# Substitutions in a minibinder against a STAS/SEC14 domain protein

The target was a STAS/SEC14 domain-containing protein from Candidatus Lokiarchaeota, possibly a single domain of it.

Target sequence: MKRGNQYYSVEADQEKNRVHFVMQGTIPDVETISNFEPDWHTTVGELKSGFTILGDLSKCAPLPEDVEALNQQVQGWLMQQGCSKVAQLVGDLNVMSQVNSFAERSGMKNVLRAFNIRRTAEMWLDMK

Starting binder sequence: SRAAEFKELMIEELENFRKMGMSPEKLAKFAKERTKKLKEREKEDAEEEEAERTGGFFAKKKKK

Backbone model:
């Protein structure tokens, strides 16, 4: 079941044990995505430990500070739930810098990677 | 083969990052890391082809 609004969506793919995540547009504040955390929690509840995430941020503007902090908080929770790899599609080097900076600060460099082609990201997530 | 597909996509991906303005130093780092993964894939594909060519299937059929 796909959950979200006009700015984001999360959907469980039980066959691949994967979350399909989209974040898009210009998100002005955390109130605009007030269901972000519960939608992630419910979606991950449909999956098993070791799940992967395919995130599509290719149409997303850089996040304001409070929205970025919320997204980072959820990413930390996801790792605690057994997330094994995160592939992030980016369309802008500034967004890529946000993703890479977070991965370095959080110790996630080995499990979180940026891509600009969806098929490449999928192939990486499928590797052991 | 999967390795051939990955190689083609990797080349396209690196070109996309270059067009987006990624520095030559960062491009080289990405290319080196991706090349290591490609070589691992190529090795796995070659091992599968050699196993098929050396009659692993036929060896199983010969047992009585």
């Amino acid at each position: 079941m796909k959950r979200g609004n006009q700015y984001y969506s999360v959907e469980a793919d039980q066959e691949k044990n994967r979350v399909h995540f989209v974040m898009q547009g210009t998100i002005p504040d955390v109130e605009t995505i007030s269901n972000f955390e519960p939608d992630w929690h419910t979606t991950v509840g449909e999956l098993k430990s070791g799940f992967t995430i395919l995130g599509d941020l290719s149409k997303c503007a850089p996040l304001p500070e409070d929205v970025e902090a919320l997204n980072q908080q959820v990413q930390g929770w996801l790792m605690q739930q057994g997330c094994s790899k995160v592939a992030q599609l980016v369309g802008d080097l500034n967004v890529m810098s946000q993703v890479n900076s977070f991965a370095e600060r959080s110790g996630m460099k080995n499990v979180l990677r940026a891509f600009n082609i969806r098929r490449t990201a999928e192939m990486w997530l499928d590797m052991k | 083969s999967r390795a051939a597909e990955f190689k083609e996509l990797m080349i396209e991906e690196l070109e996309n990052f270059r067009k987006m303005g990624m520095s030559p130093e960062k491009l080289a780092k990405f290319a080196k890391e991706r090349t290591k993964k490609l070589k691992e894939r190529e090795k796995e594909d070659a091992e599968e082809e050699e196993a098929e060519r050396t009659g692993g299937f036929f060896a199983k059929k010969k047992k009585k």

Every structure and effect on binding described here was predicted by computer, and none was measured.

## Step 1: Positions 6, 13 and 34

The substitutions F to M at position 6, E to F at position 13 and R to Y at position 34 were computed to be strongly unfavorable. The variant could not be placed reliably on the target.

In the parent sequence, F6 on the binder's first helix lay against target M123. Nearby E13 hydrogen-bonded to target N116 through both backbone and side chain, while R34 on the second helix bonded to the backbone of target A114. Phenylalanine cannot supply glutamate's side-chain bond, although any of the three changes could have contributed. None was kept.

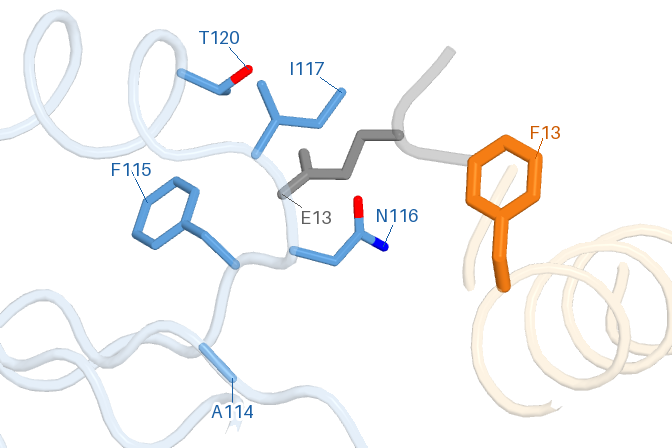
E to F at position 13, overlaid on the parent's pose near target F115, N116 and I117, with the old side chain gray, the new one orange and target residues blue. The close-ups each come from a single predicted structure, whose polar contacts are dashed; the text counts only contacts that most of the models share.

## Step 2: Position 17

Changing F to Y at position 17 was computed to be strongly unfavorable, leaving no dependable binding pose. F17, on the first helix, had rested against target L93, M96 and N116. Tyrosine adds only a hydroxyl, so this largely nonpolar site probably lacked either room or a hydrogen-bond partner for it. F17 stayed.

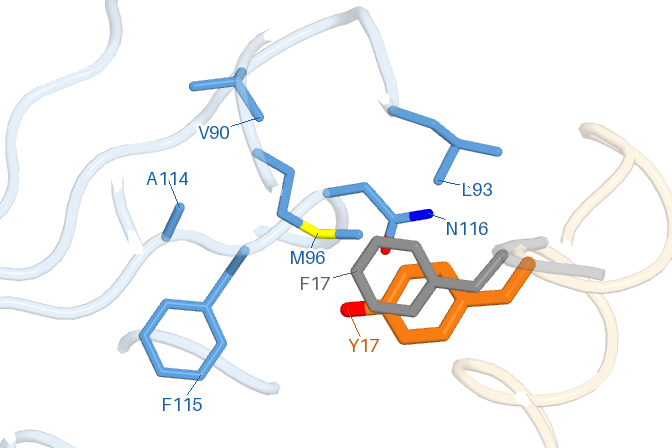
F to Y at position 17, with target L93, M96 and N116.

## Step 3: Positions 5, 9 and 17

Together, E to Q at position 5, L to R at position 9 and F to H at position 17 were computed to be highly unfavorable and were discarded. The predicted pose became uncertain.

Binder E5 had formed a salt bridge with target R119, and L9 had leaned on the same arginine. The variant removed the negative partner and put a positive charge close by. Histidine also made position 17 more polar, as tyrosine had, but these effects could not be separated.

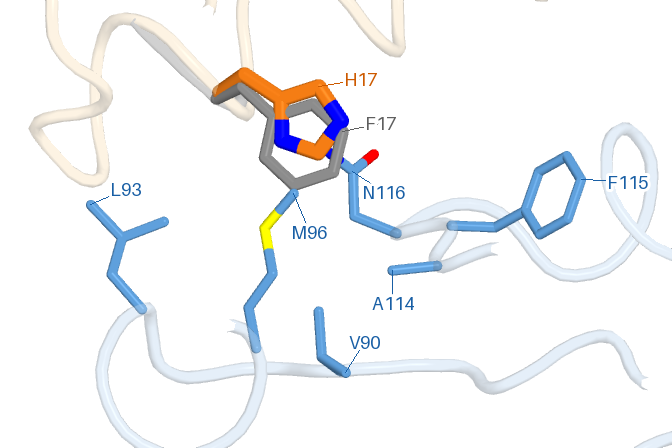
F to H at position 17, overlaid on the parent's pose beside target L93, M96 and N116.

## Step 4: Positions 9, 13 and 20

The combination of L to H at position 9, E to I at position 13 and M to H at position 20 was computed to be very unfavorable. No credible complex emerged, and the parent sequence stood.

Along the first helix, L9 had touched target R119, and M20 had covered target G91 and L93. Histidines made both contacts more polar, while isoleucine removed the hydrogen-bonding side chain of E13. Any of these mismatches might have been responsible.

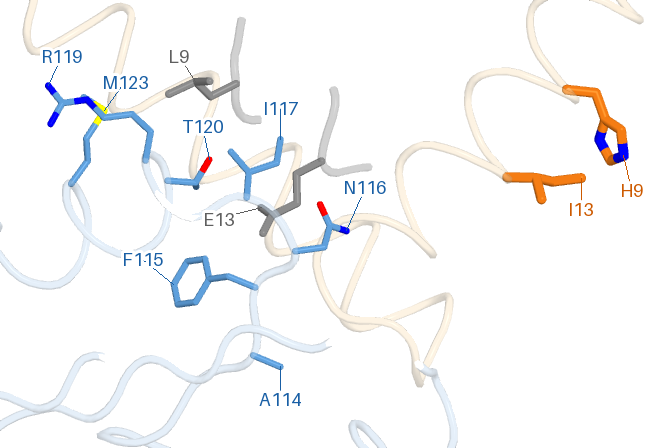
E to I at position 13 and L to H at position 9, overlaid on the parent's pose near target N116, I117 and R119.

## Step 5: Positions 6, 13 and 33

Substituting F to M at position 6, E to S at position 13 and E to D at position 33 was computed to be strongly unfavorable. This variant also lacked a reliable pose and was dropped.

Binder E33, on the second helix, had made a salt bridge with target R113. Aspartate keeps the charge but is shorter, and serine at position 13 may likewise have fallen short of the backbone of target N116. The lost ring against target M123 was another possible cause.

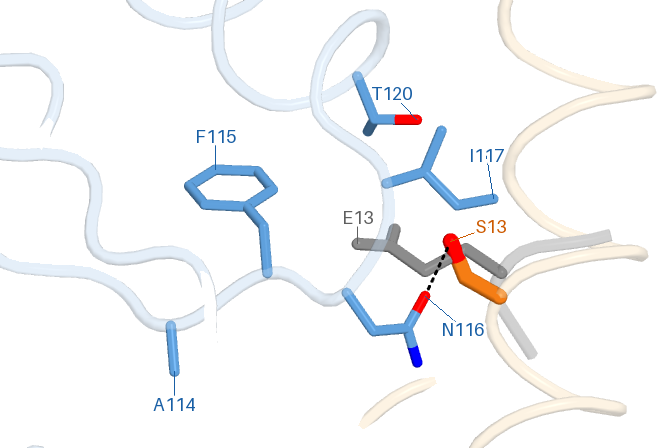
E to S at position 13, with target F115, N116 and I117.

## Step 6: Position 2

The substitution R to Y at position 2 was computed to be favorable. At the start of the first helix, R2 had only grazed target M123. Tyrosine lay against target M123 and M127 and hydrogen-bonded to the backbone of M123, plausibly because its ring suited the methionines while its hydroxyl reached the main chain.

Binder F6 also gained contact with target W124 and M127, and E13 bonded to the backbone of target I117, although M20 lost touch with target G91. This variant became the parent sequence.

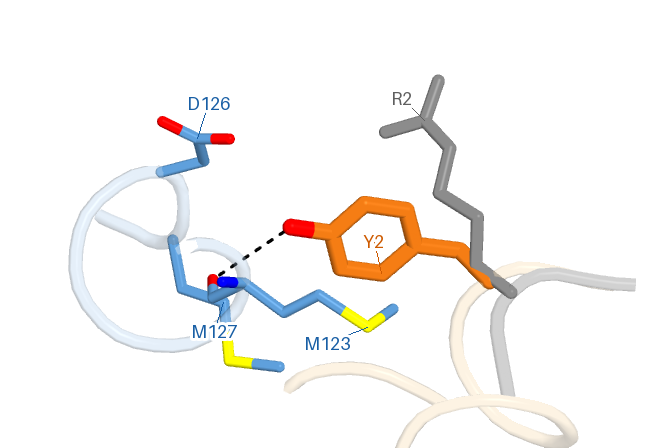
R to Y at position 2, with target M123 and M127.

## Step 7: Position 13

On its own, E to M at position 13 was computed to be strongly unfavorable, and the binder lost its defined pose. E13 had contacted target F115, N116, I117 and T120, bonding to the backbones of N116 and I117. Methionine offers similar length but no carboxylate to accept bonds from backbone amides. The polar tip therefore appeared to matter, consistent with the earlier phenylalanine, isoleucine and serine variants. E13 was retained.

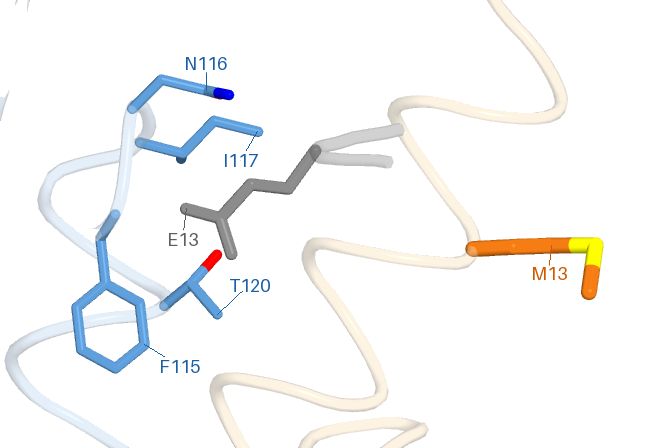
E to M at position 13, overlaid on the parent's pose near target N116, I117 and T120.

## Step 8: Positions 13, 30 and 37

A variant with E to K at position 13, F to M at position 30 and K to Q at position 37 was computed to be very unfavorable. It had no trustworthy pose and was set aside.

On the second helix, F30 had touched target M96, while K37 had contacted target M127 and bonded to the backbone of K128. Lysine at position 13 donates hydrogen bonds rather than accepting them, which could explain the outcome without either of the other changes.

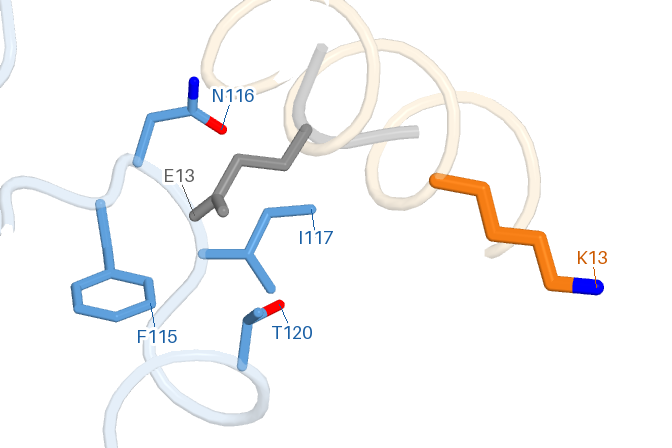
E to K at position 13, overlaid on the parent's pose near target F115, N116 and I117.

## Step 9: Positions 6, 33 and 34

The substitutions F to Y at position 6, E to D at position 33 and R to V at position 34 were computed to be highly unfavorable. With no reliable placement, they were not carried forward.

F6 had nestled among target T120, M123, W124 and M127, where a hydroxyl might have been awkward. Aspartate shortened the partner of target R113, and valine could not reproduce the side-chain bond from R34 to the backbone of target A114. Individual effects remained unresolved.

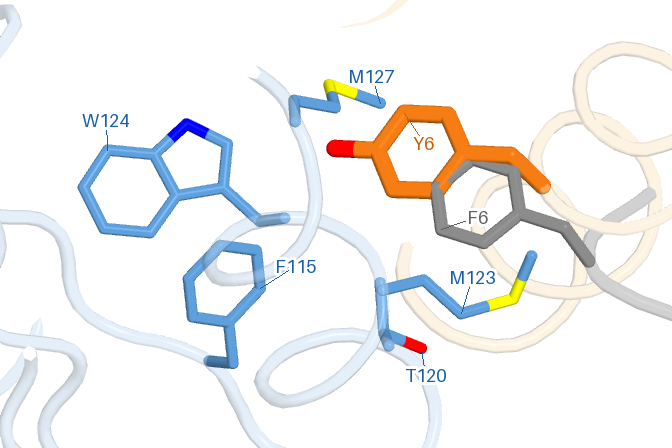
F to Y at position 6, with target T120, M123, W124 and M127.

## Step 10: Position 44

Changing E to Q at position 44 was computed to be essentially neutral. E44, far along the second helix, had no persistent target contact, and glutamine merely brushed target K128. Its charge apparently mattered little at this margin, and the parent sequence was kept.

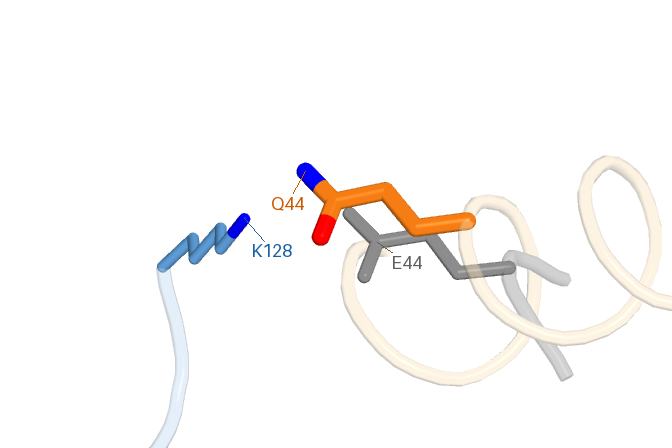
E to Q at position 44, with target K128.

## Step 11: Positions 5, 22 and 30

Combining E to D at position 5, M to N at position 22 and F to L at position 30 was computed to be strongly unfavorable. The pose was again indeterminate, and the changes were discarded.

M22, in the loop between the binder's helices, had covered target L93 and M96, a greasy surface that asparagine would probably suit poorly. The shorter acid facing target R119 and the smaller side chain beside M96 could also have contributed.

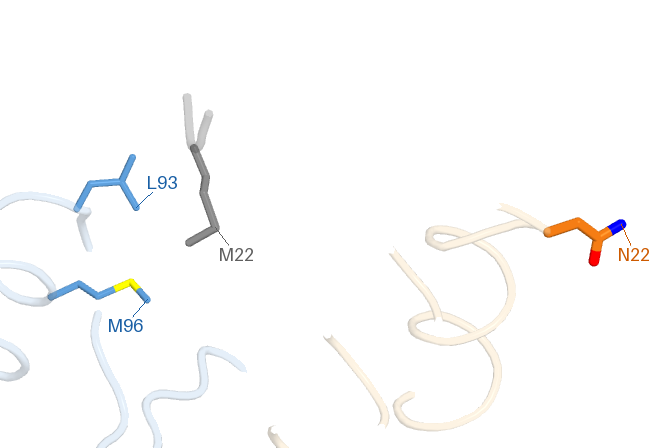
M to N at position 22, overlaid on the parent's pose beside target L93 and M96.

## Step 12: Positions 2, 37 and 64

The substitutions Y to R at position 2, K to D at position 37 and K to N at position 64 were computed to be strongly favorable.

Where K37 had reached target M127 and K128, D37 formed a salt bridge with target R113 and touched W124. Binder E44 picked up contact with M127. These gains came despite the return of R2, which gave up tyrosine's contacts and sat near the like charge of target R119, and despite E13 losing its bond to target I117.

Position 64 made no lasting contact before or after. The charge reversal at position 37 was thus the likeliest explanation, though it was not tested alone. The variant became the parent sequence.

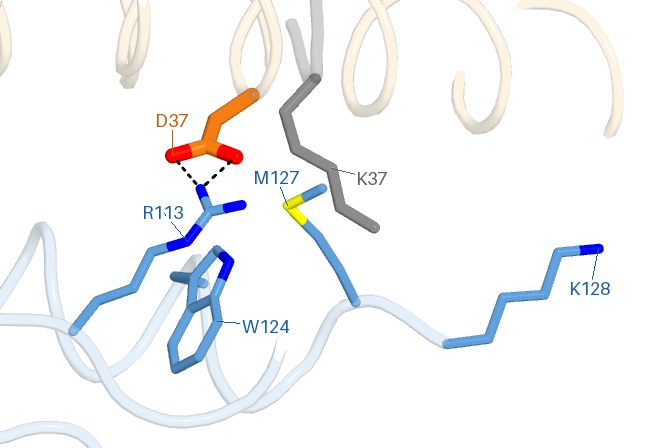
K to D at position 37, with target R113, W124, M127 and K128.

## Step 13: Positions 6, 33 and 34

Together, F to Y at position 6, E to R at position 33 and R to W at position 34 were computed to be unfavorable and were not adopted.

Y6 kept contact with target T120 and M123 and added M127, so tyrosine could be accommodated in this background. E33 had only skimmed target K109 and R113. Its replacement bonded to the backbone of K109 but brought positive charge beside R113. W34 lost arginine's bond to target A114 and its contact with F115. These drawbacks probably outweighed the gains, which included new bonds from E13 to target I117 and T120.

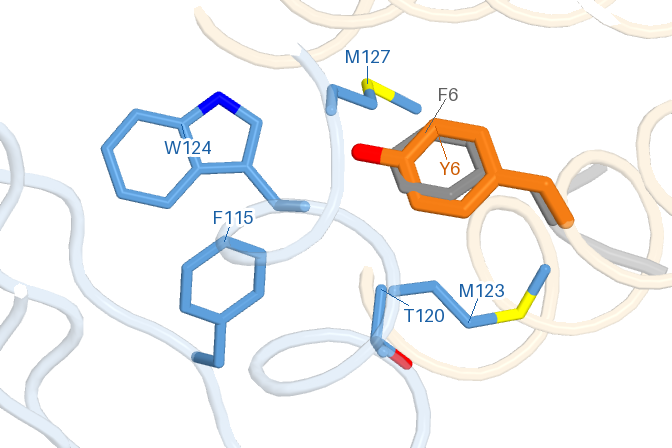
F to Y at position 6, with target T120, M123 and M127.

## Step 14: Position 44

In the current parent sequence, E to Q at position 44 was again computed to be neutral. This time E44 touched target M127 and K128 and bonded to the backbone of K128. Glutamine preserved these interactions, suggesting that shape and hydrogen bonding counted for more than charge. E44 remained.

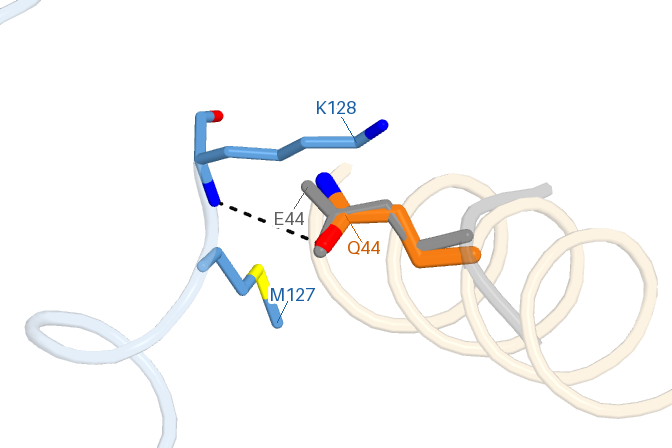
E to Q at position 44, with target M127 and K128.

## Step 15: Positions 30, 41 and 45

The set of F to K at position 30, R to M at position 41 and D to E at position 45 was computed to be favorable.

K30 exchanged phenylalanine's contact with target M96 for a hydrogen bond to the backbone of target A114. R41 had touched target M127, whereas M41 reached both M123 and M127, a reasonable nonpolar match. Binder F17 traded contact with target L93 for F115, and position 45 stayed clear of the target. Either K30 or M41 could have helped, and all three substitutions entered the parent sequence.

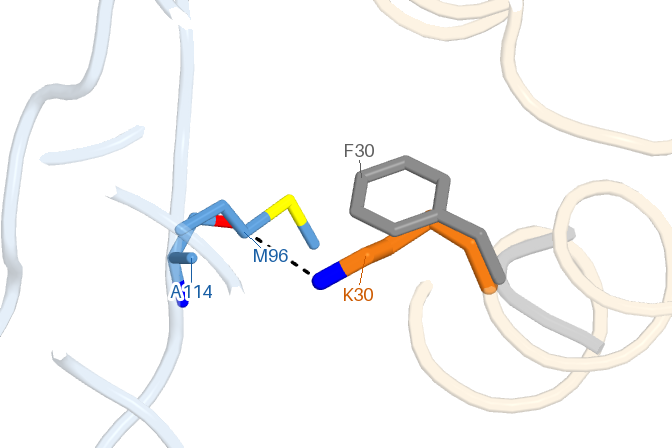
F to K at position 30, with target M96 and A114.

## Step 16: Positions 13, 40 and 41

Introducing E to M at position 13, E to A at position 40 and M to A at position 41 was computed to be strongly unfavorable. No dependable pose remained, and the variant was dropped.

The alanines trimmed side chains that had touched target M127 and, for M41, also M123. However, methionine at position 13 had already disrupted the pose by itself in step 7, so little could be inferred about them.

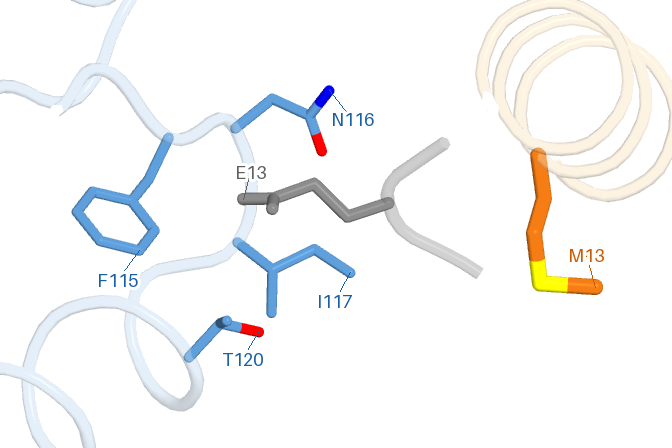
E to M at position 13, overlaid on the parent's pose near target F115, N116, I117 and T120.

## Step 17: Position 20

The substitution M to E at position 20 was computed to be unfavorable. M20, at the end of the first helix, had spanned target G91, D92 and L93, but glutamate touched only L93. Binder N16 lost its bond to target N116, and F17 shifted from target F115 back to L93. A carboxylate probably sat poorly beside the nonpolar L93 and acidic D92, so M20 was kept.

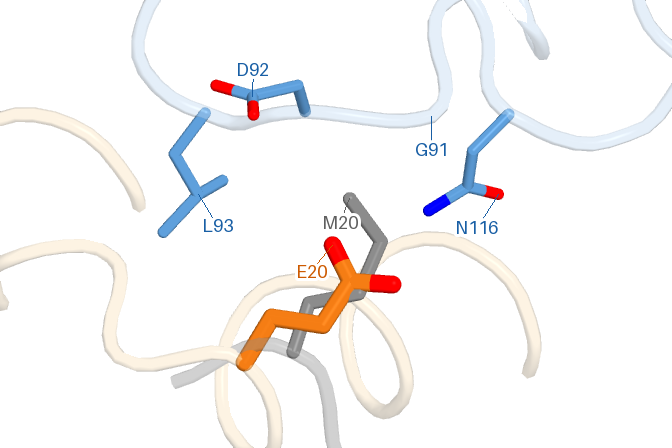
M to E at position 20, with target G91, D92 and L93.

## The resulting design

The best design came from step 15. It was computed to be far more favorable than the start, with a confidently predicted interface. It carried K30, D37, M41, E45 and N64, while position 2 had returned to arginine.

Final binder sequence: SRAAEFKELMIEELENFRKMGMSPEKLAKKAKERTKDLKEMEKEEAEEEEAERTGGFFAKKKKN

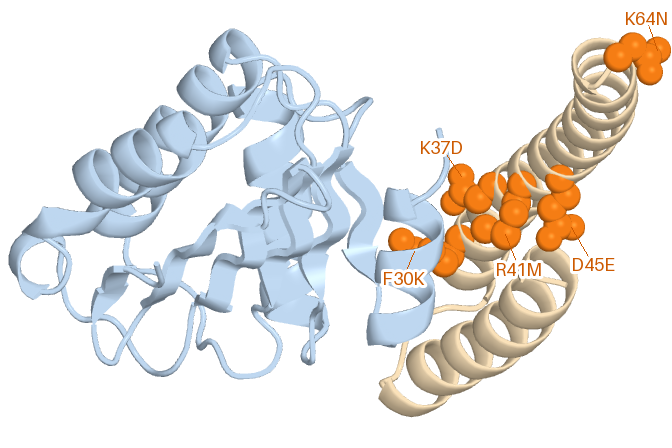
The final complex, with the target pale blue, the binder pale orange and side chains that differ from the start shown as orange spheres.

## What the predictions favored

The clearest preferences were for binder E13, bonded to the backbone of target N116, and F17, against target M96, F115 and N116. Every variant that replaced either lost its pose, including those with only methionine at position 13 or tyrosine at position 17. The predictions also favored nonpolar M20 over glutamate beside target D92 and L93.

Evidence from combined substitutions was less certain. It favored acids at binder positions 5, 33 and 37 facing target R119 and R113, and long hydrogen-bond donors at positions 30 and 34 reaching the backbone of target A114. Nonpolar side chains appeared to suit position 22 beside target L93 and M96, position 9 against R119, and positions 6 and 41 against M123. Binder position 44 accepted glutamate or glutamine.

The predictions argued against losing the carboxylate at position 13, adding polarity at positions 17 and 20 and, more tentatively, shortening the acids at positions 5 and 33 or placing further positive charge beside the target's arginines.